Nanobody swaps against the Halomonas DNA-binding protein HU-alpha

The target is the DNA-binding protein HU-alpha from Halomonas, and the binder is a nanobody.

Target sequence: MRKPELASAIAERADLSKDKASQVLNVILDEITGSVAKGQDVSLIGFGSFTVRERAARTGKNPQTGQPLTIPASKTVAFKPGKALKDAVAK
Starting nanobody, numbered straight along the chain: QVQLQESGGGLVQAGGSLRLSCVASGRTSSPAATVWFRQAPGKERKFVAAIEYDSTSYAESVKGRFTISRDNAKNTVHLQMNSLKPEDTAVYYCHSEYLYSGLSYWGKGTQVTVSS

Predicted starting complex, target first:
Amino acid sequence: MRKPELASAIAERADLSKDKASQVLNVILDEITGSVAKGQDVSLIGFGSFTVRERAARTGKNPQTGQPLTIPASKTVAFKPGKALKDAVAK
Amino acid sequence: QVQLQESGGGLVQAGGSLRLSCVASGRTSSPAATVWFRQAPGKERKFVAAIEYDSTSYAESVKGRFTISRDNAKNTVHLQMNSLKPEDTAVYYCHSEYLYSGLSYWGKGTQVTVSS
């Protein structure tokens, strides 16, 4: 299922125009994106959570030389599925 | 509803500095981009500086003098303006854009006046 088909399903099931459903879907994406960009999670209880993981800068070793090196900090976004979603897949 | 409010404008002598702020009100996330524009009397609105996530860009006329930055905790974007010149005199507007919806918002502007 692609984004336009999801928007059409929303329009049909929620009695909205296709344009309104598409805009609602896009606003949802904007809000999730903006929240995680600030480092704030988006929790949808019963469905799952969009979370930000930050990996701190750390010291490691170059395996070729044995010399110390700094591994820079990084950020990633992850989705943690909730129980109901996991149960739907597992039957 | 999102509303943008500029502040920090005023009258300053040439060579001086001002720090403009753009604060978003309402319950909203960070926009994809925030852009400063300026408009001198009788002239077109011109690009000054932009911040898009962590990427910044500047008009050639302000490079090295102006710095755009963002405070995510306060939902605030700043424009630090150093070494101001009379030609920087304008109303300064902030503009925000959202990636997926294409929604965008303008502030009402703040006056900056640089005397010689």

Every structure and every effect on binding described here is computed by a structure prediction model, not measured, and may not reflect what happens in a real tube.

1. Q: Does the L103A variant show enhanced affinity over the running best, which at this point is the starting nanobody?
A: No, predicted affinity is diminished, and the starting nanobody stays the running best. L103 sits in CDR3, where its side chain only grazes the target's Q23 and V27. With A103 the model finds no placement it trusts, so the new contacts can't be read. A likely reason is size: alanine keeps the nonpolar character but gives up most of the leucine's bulk beside V27.

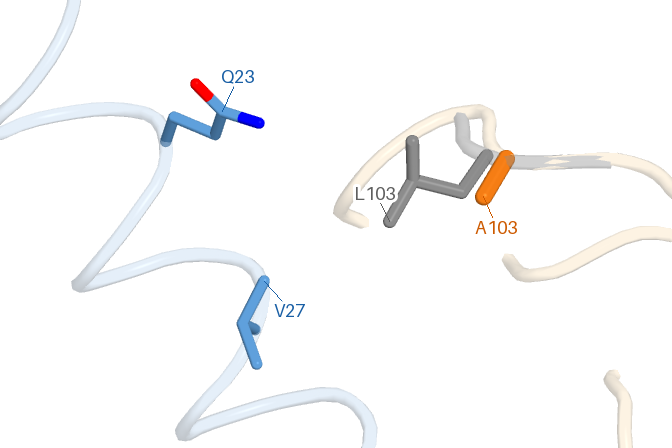
L103A in close-up, with the old side chain in gray, the new one in orange and the target's Q23 and V27 in blue. Only one of the repeated predictions is pictured each time, with dashes for its possible hydrogen bonds; the text goes by what most predictions agree on, which may be fewer bonds.

2. Q: Does the S57D variant enhance binding of the binder to the target?
A: No, it is predicted to reduce binding, so the swap is dropped. S57 is in CDR2 and makes no lasting contact with the target. D57 has no reliable placement either. The swap puts a negative charge where there was a small neutral side chain, but with no target residue in reach before the change, the contacts don't explain the loss.

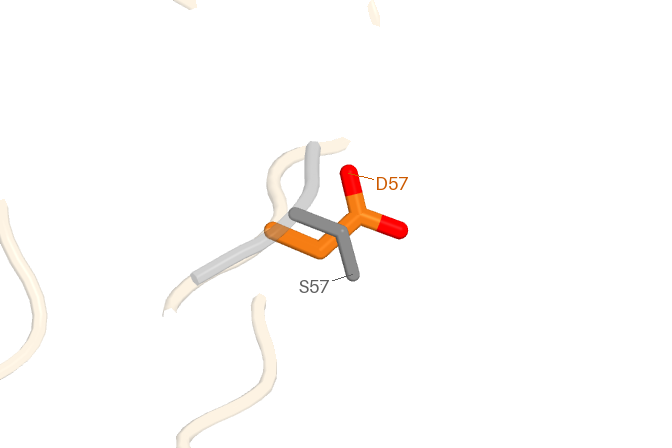
S57D in close-up; no target residue lies close enough to be drawn.

3. Q: Does L99I improve binding, or is it a liability?
A: It's a liability by prediction, and L99 stays. This CDR3 residue holds the target's D30 through a hydrogen bond from its own backbone, not from its side chain. I99 has no confident position in the model, so that bond can't be counted on. Leucine and isoleucine are equally nonpolar and the same size, differing only in where the side chain branches. That shape difference near the backbone may be what matters, though the contacts alone can't show it.

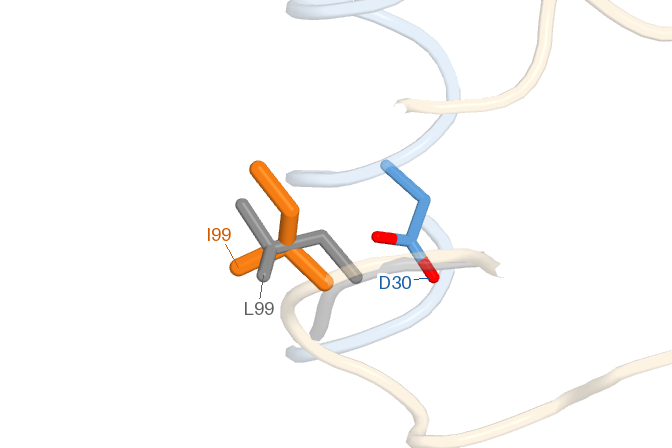
L99I in close-up, with the target's D30.

4. Q: Can I order E97R without worrying about losing binding?
A: Yes, binding should improve according to the model, and E97R is carried forward into the running best. Position 97 is in CDR3, just before the residues that meet the target's D30. Neither E97 nor R97 settles into a steady contact, so no new bond accounts for the gain. One possible inference is charge: the swap replaces a negative side chain with a positive one on a loop that faces acidic D30, which could help even without touching.

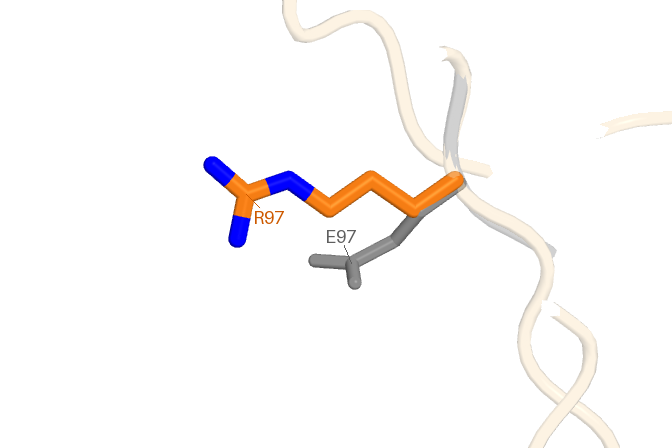
E97R in close-up; no target residue lies close enough to be drawn.

5. Q: Does S30D + Y98R impair binding of this binder to the target?
A: Yes, binding is predicted to be badly impaired, and neither swap is kept. In the running best, S30 in CDR1 lies against the target's K38, while Y98 in CDR3 lies against the target's D30. Neither new side chain has a trustworthy placement. The loss of the aromatic ring at 98 is a plausible cause, since arginine's charge should have suited D30. Still, the two swaps came together, so the damage can't be assigned to either one.

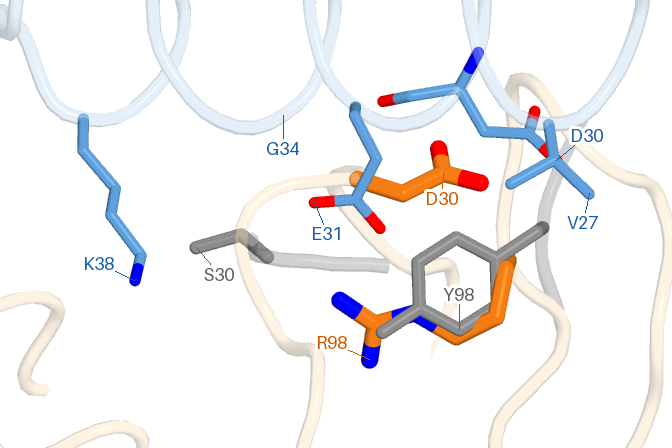
S30D and Y98R in close-up, the variant laid onto the earlier design's pose, with the target's V27, D30, E31, G34 and K38.

6. Q: Does the Y98T variant show enhanced affinity over the running best?
A: No, its predicted affinity is diminished, and Y98 stays. The tyrosine's contribution is surface: it rests against the target's D30 without a listed hydrogen bond. T98 can't be placed with confidence. Threonine keeps a hydroxyl but loses the aromatic ring, so the likeliest reading is that the ring's broad face is what this spot uses.

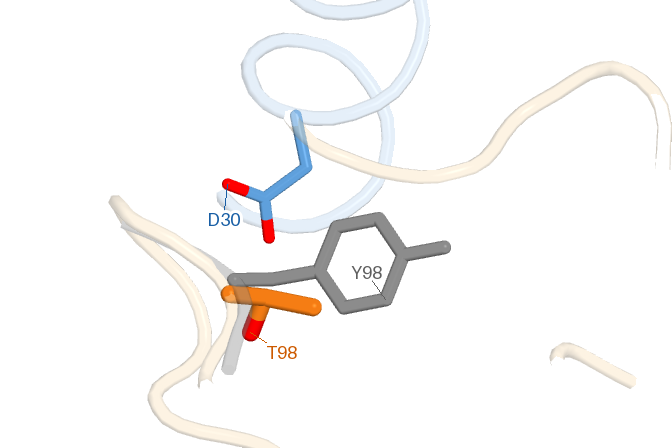
Y98T in close-up, with the target's D30.

7. Q: Does the S29R variant enhance binding of the binder to the target?
A: No, it is predicted to reduce binding, so S29 remains. In CDR1, S29 hydrogen-bonds to the target's E31 and nestles against E31 and G34. R29 does form a salt bridge with E31, but its contact with G34 is gone and its positive charge sits close to the target's K38. Nearby, N75 gains a hydrogen bond to K38 while T28 loses its backbone hydrogen bond to the same lysine. The repulsion between two positive charges probably costs more than the salt bridge returns.

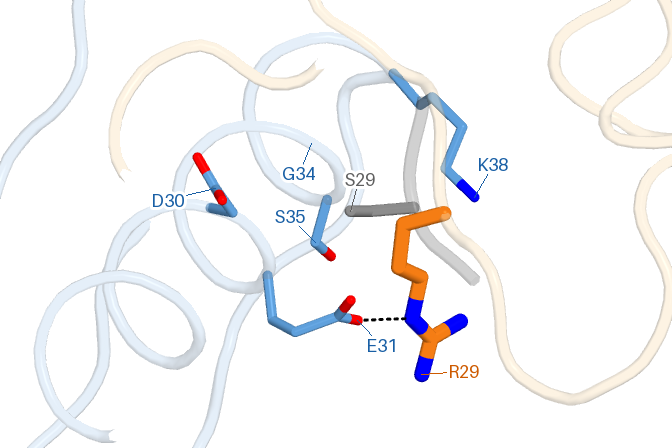
S29R in close-up, with the target's D30, E31, G34, S35 and K38.

8. Q: Does L99G improve binding, or is it a liability?
A: It's a liability, the model predicts, and L99 stays in the running best. The leucine's backbone hydrogen bond to the target's D30 disappears, leaving G99 with only a glancing touch on that residue. Glycine still has a backbone able to make such a bond, so the missing side chain probably matters indirectly. Without it the loop is more flexible and may not hold its backbone in place.

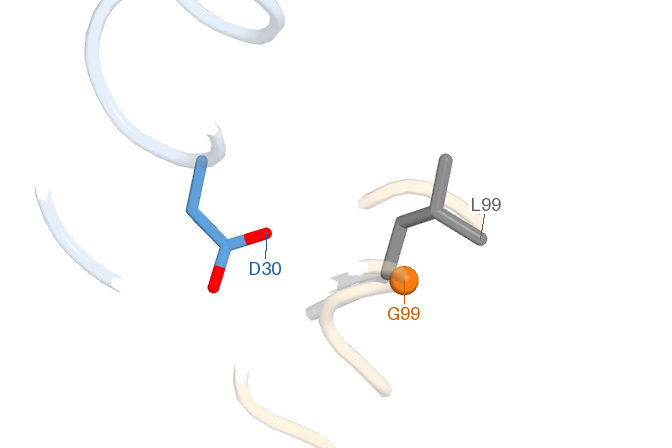
L99G in close-up, with the target's D30.

9. Q: Can I order R27S without worrying about losing binding?
A: Yes, binding should hold steady by prediction, but with no gain to show, the swap isn't adopted. R27 lies in CDR1 and has no lasting contact with the target, despite its positive charge and the acidic E31 nearby. S27 comes just within reach of E31 and does little there. Trading an idle side chain for one with a faint contact fits a neutral result.

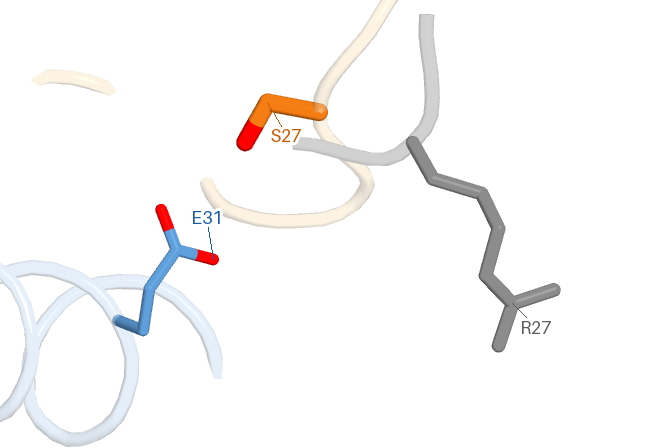
R27S in close-up, with the target's E31.

10. Q: Does S30D + E52R impair binding of this binder to the target?
A: No, it is predicted to improve binding, and both swaps join E97R in the running best. In CDR1, S30 had rested against the target's K38. The new D30 of the binder keeps that contact, adds one with the target's G34, and shares a backbone-to-backbone hydrogen bond with G34. N75 also gains a hydrogen bond to K38. A negative side chain beside a lysine is a natural match. E52, in CDR2, touches nothing steadily before or after becoming R52, but since the swaps arrived together, its share of the gain stays unknown.

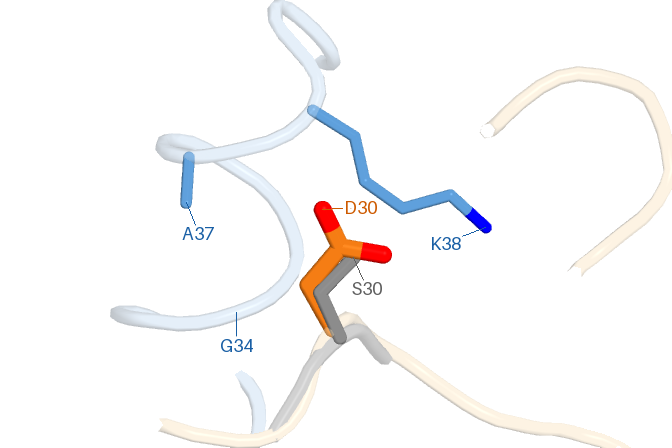
S30D in close-up, with the target's G34, A37 and K38.

11. Q: Does the A33S variant show enhanced affinity over the running best?
A: No, predicted affinity is comparable, and A33 is left as it was. The residue belongs to CDR1 but has no steady contact with the target, and neither does S33. The swap adds one small hydroxyl group that finds no partner across the interface, which fits the lack of any clear effect.

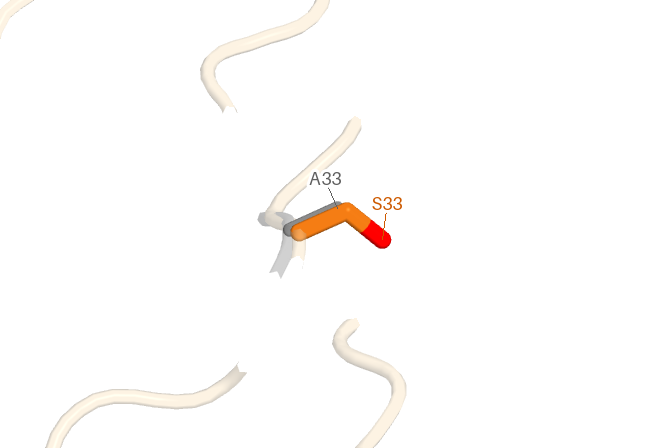
A33S in close-up; no target residue lies close enough to be drawn.

12. Q: Does the S29R variant enhance binding of the binder to the target, now that the running best carries S30D, E52R and E97R?
A: No, it is predicted to reduce binding severely, and S29 stays. The serine still hydrogen-bonds to the target's E31 and fits against E31 and G34. This time R29 has no confident placement, so not even a salt bridge to E31 can be claimed. The long, charged arginine is probably a poor fit for a spot that a small side chain fills, with the target's K38 close by.

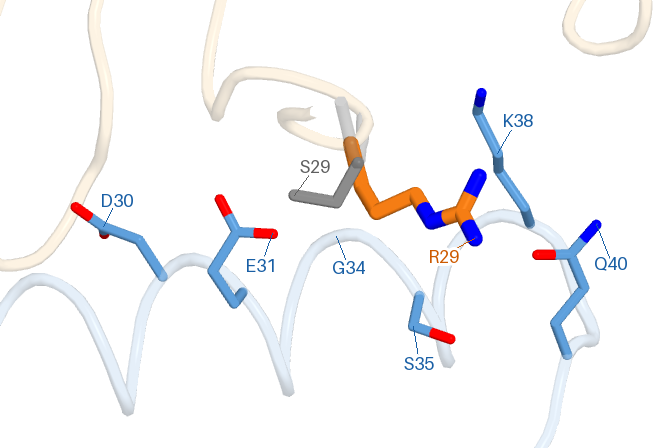
S29R in close-up on the later background, with the target's D30, E31, G34, S35, K38 and Q40.

13. Q: Does R27S improve binding, or is it a liability, on this same background?
A: It improves binding in the model's estimate, and R27S enters the running best. R27 had no steady contact, whereas S27 now hydrogen-bonds to the target's E31. N72, a framework residue, also gains a backbone hydrogen bond to the target's K38. A short polar side chain seems able to use E31 here. The same swap was neutral before S30D and E52R were present, so its value appears to depend on its surroundings.

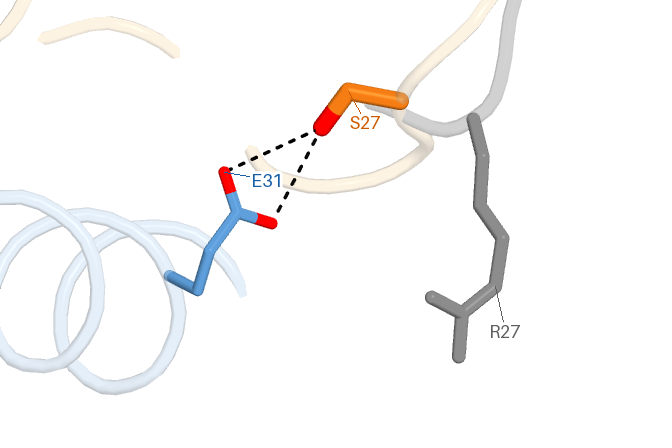
R27S in close-up on the later background, with the target's E31.

14. Q: Can I order Y100V + S101G without worrying about losing binding?
A: No, binding likely drops, and by a lot, so both original residues stay. These CDR3 neighbors meet the target's helix directly. Y100 lies against N26, L29 and D30 and makes backbone hydrogen bonds to N26 and D30. S101 touches N26, hydrogen-bonds to D30 through its side chain, and reaches Q23 and D30 through its backbone. Neither replacement has a reliable placement. The pair removes an aromatic ring and a hydroxyl at once, and either loss could be to blame.

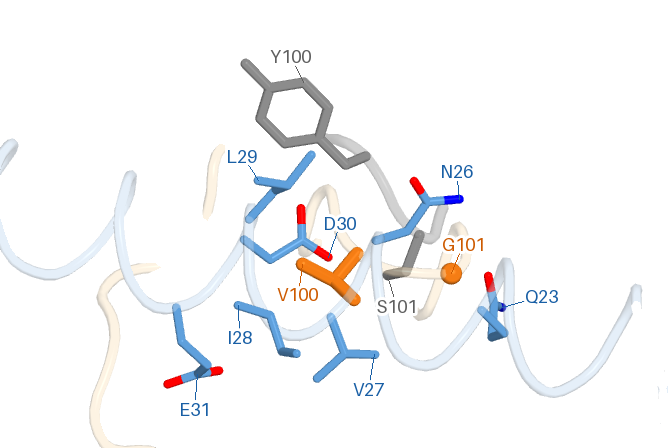
Y100V and S101G in close-up, the variant laid onto the earlier design's pose, with the target's Q23, N26, V27, I28, L29, D30 and E31.

15. Q: Does Y98E + S101G impair binding of this binder to the target?
A: Yes, binding is predicted to be strongly impaired, and the running best is unchanged. Y98 rests on the target's D30, and S101 hydrogen-bonds to that same residue. With both replaced, the model offers no dependable position for either. E98 would bring a negative charge toward a negative aspartate, a likely source of repulsion, while G101 has no side chain to bond with. The two effects can't be separated here.

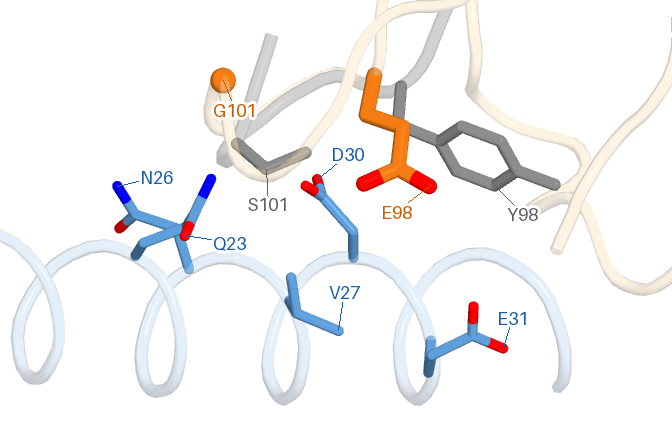
Y98E and S101G in close-up, with the target's Q23, N26, V27, D30 and E31.

16. Q: Does the S101D variant show enhanced affinity over the running best?
A: No, predicted affinity is greatly diminished, and S101 stays. This swap stands alone, so the loss belongs to position 101. The serine contacts the target's N26, bonds to D30 through both side chain and backbone, and reaches Q23 through its backbone. D101 has no confident placement. Putting one aspartate against another most likely replaces a hydrogen bond with repulsion.

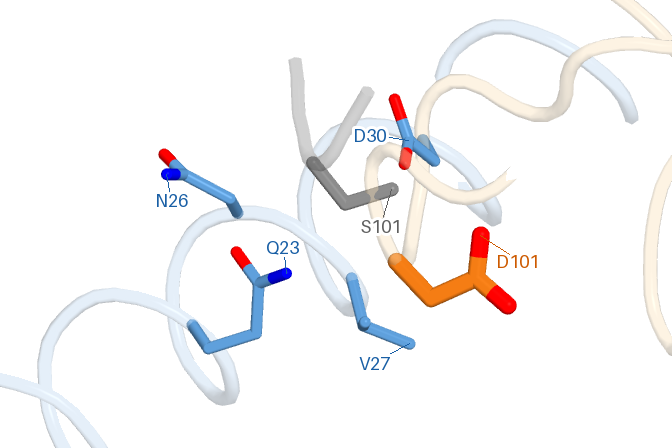
S101D in close-up, the variant laid onto the earlier design's pose, with the target's Q23, N26, V27 and D30.

The overall best is therefore the starting nanobody with R27S + S30D + E52R + E97R. It is predicted to bind far better than the start, though the model is only moderately confident in its interface.

Final nanobody: QVQLQESGGGLVQAGGSLRLSCVASGSTSDPAATVWFRQAPGKERKFVAAIRYDSTSYAESVKGRFTISRDNAKNTVHLQMNSLKPEDTAVYYCHSRYLYSGLSYWGKGTQVTVSS

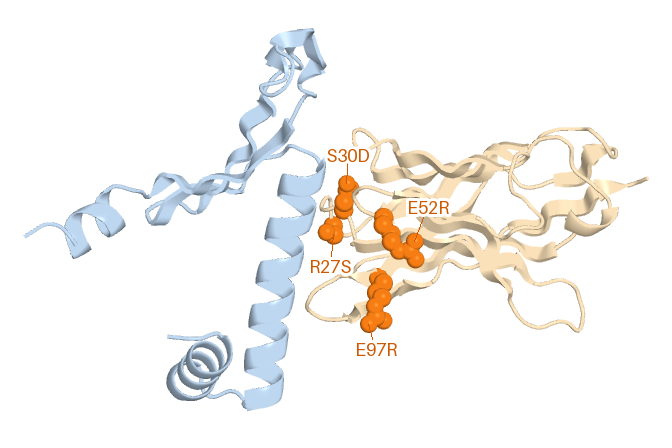
The whole final complex, with the target in pale blue, the binder in pale orange and the side chains that differ from the start as orange spheres.

Q: What does this target want from a binder?
A: The predictions favor a CDR3 that keeps Y98, L99, Y100 and S101 together against the target's helix around Q23, N26, L29 and D30. Position 98 wants an aromatic side chain: threonine alone was worse, and arginine and glutamate failed in pairs. Position 99 wants leucine, since isoleucine and glycine both lost ground even though the listed bond comes from the backbone. Position 101 wants a small hydroxyl, and aspartate there is best avoided. Y100 looks important from its contacts, but it was only changed alongside S101.

In CDR1, the predictions favor small polar side chains facing the target's E31: serine at 29, where arginine failed twice, and serine at 27, which helped only on the later background. Next to the target's K38, an aspartate at 30 looks suitable, though it succeeded only together with E52R. T28, N72 and N75 also hold K38, and Y53 lies against T33 and A37; none of these was varied, so they are sensible to keep.

Away from direct contact, arginine at 97 is favored for reasons the contacts don't settle, and S57 and L103 are better left alone. Above all, avoid adding negative charge beside the target's D30 or positive charge beside its K38.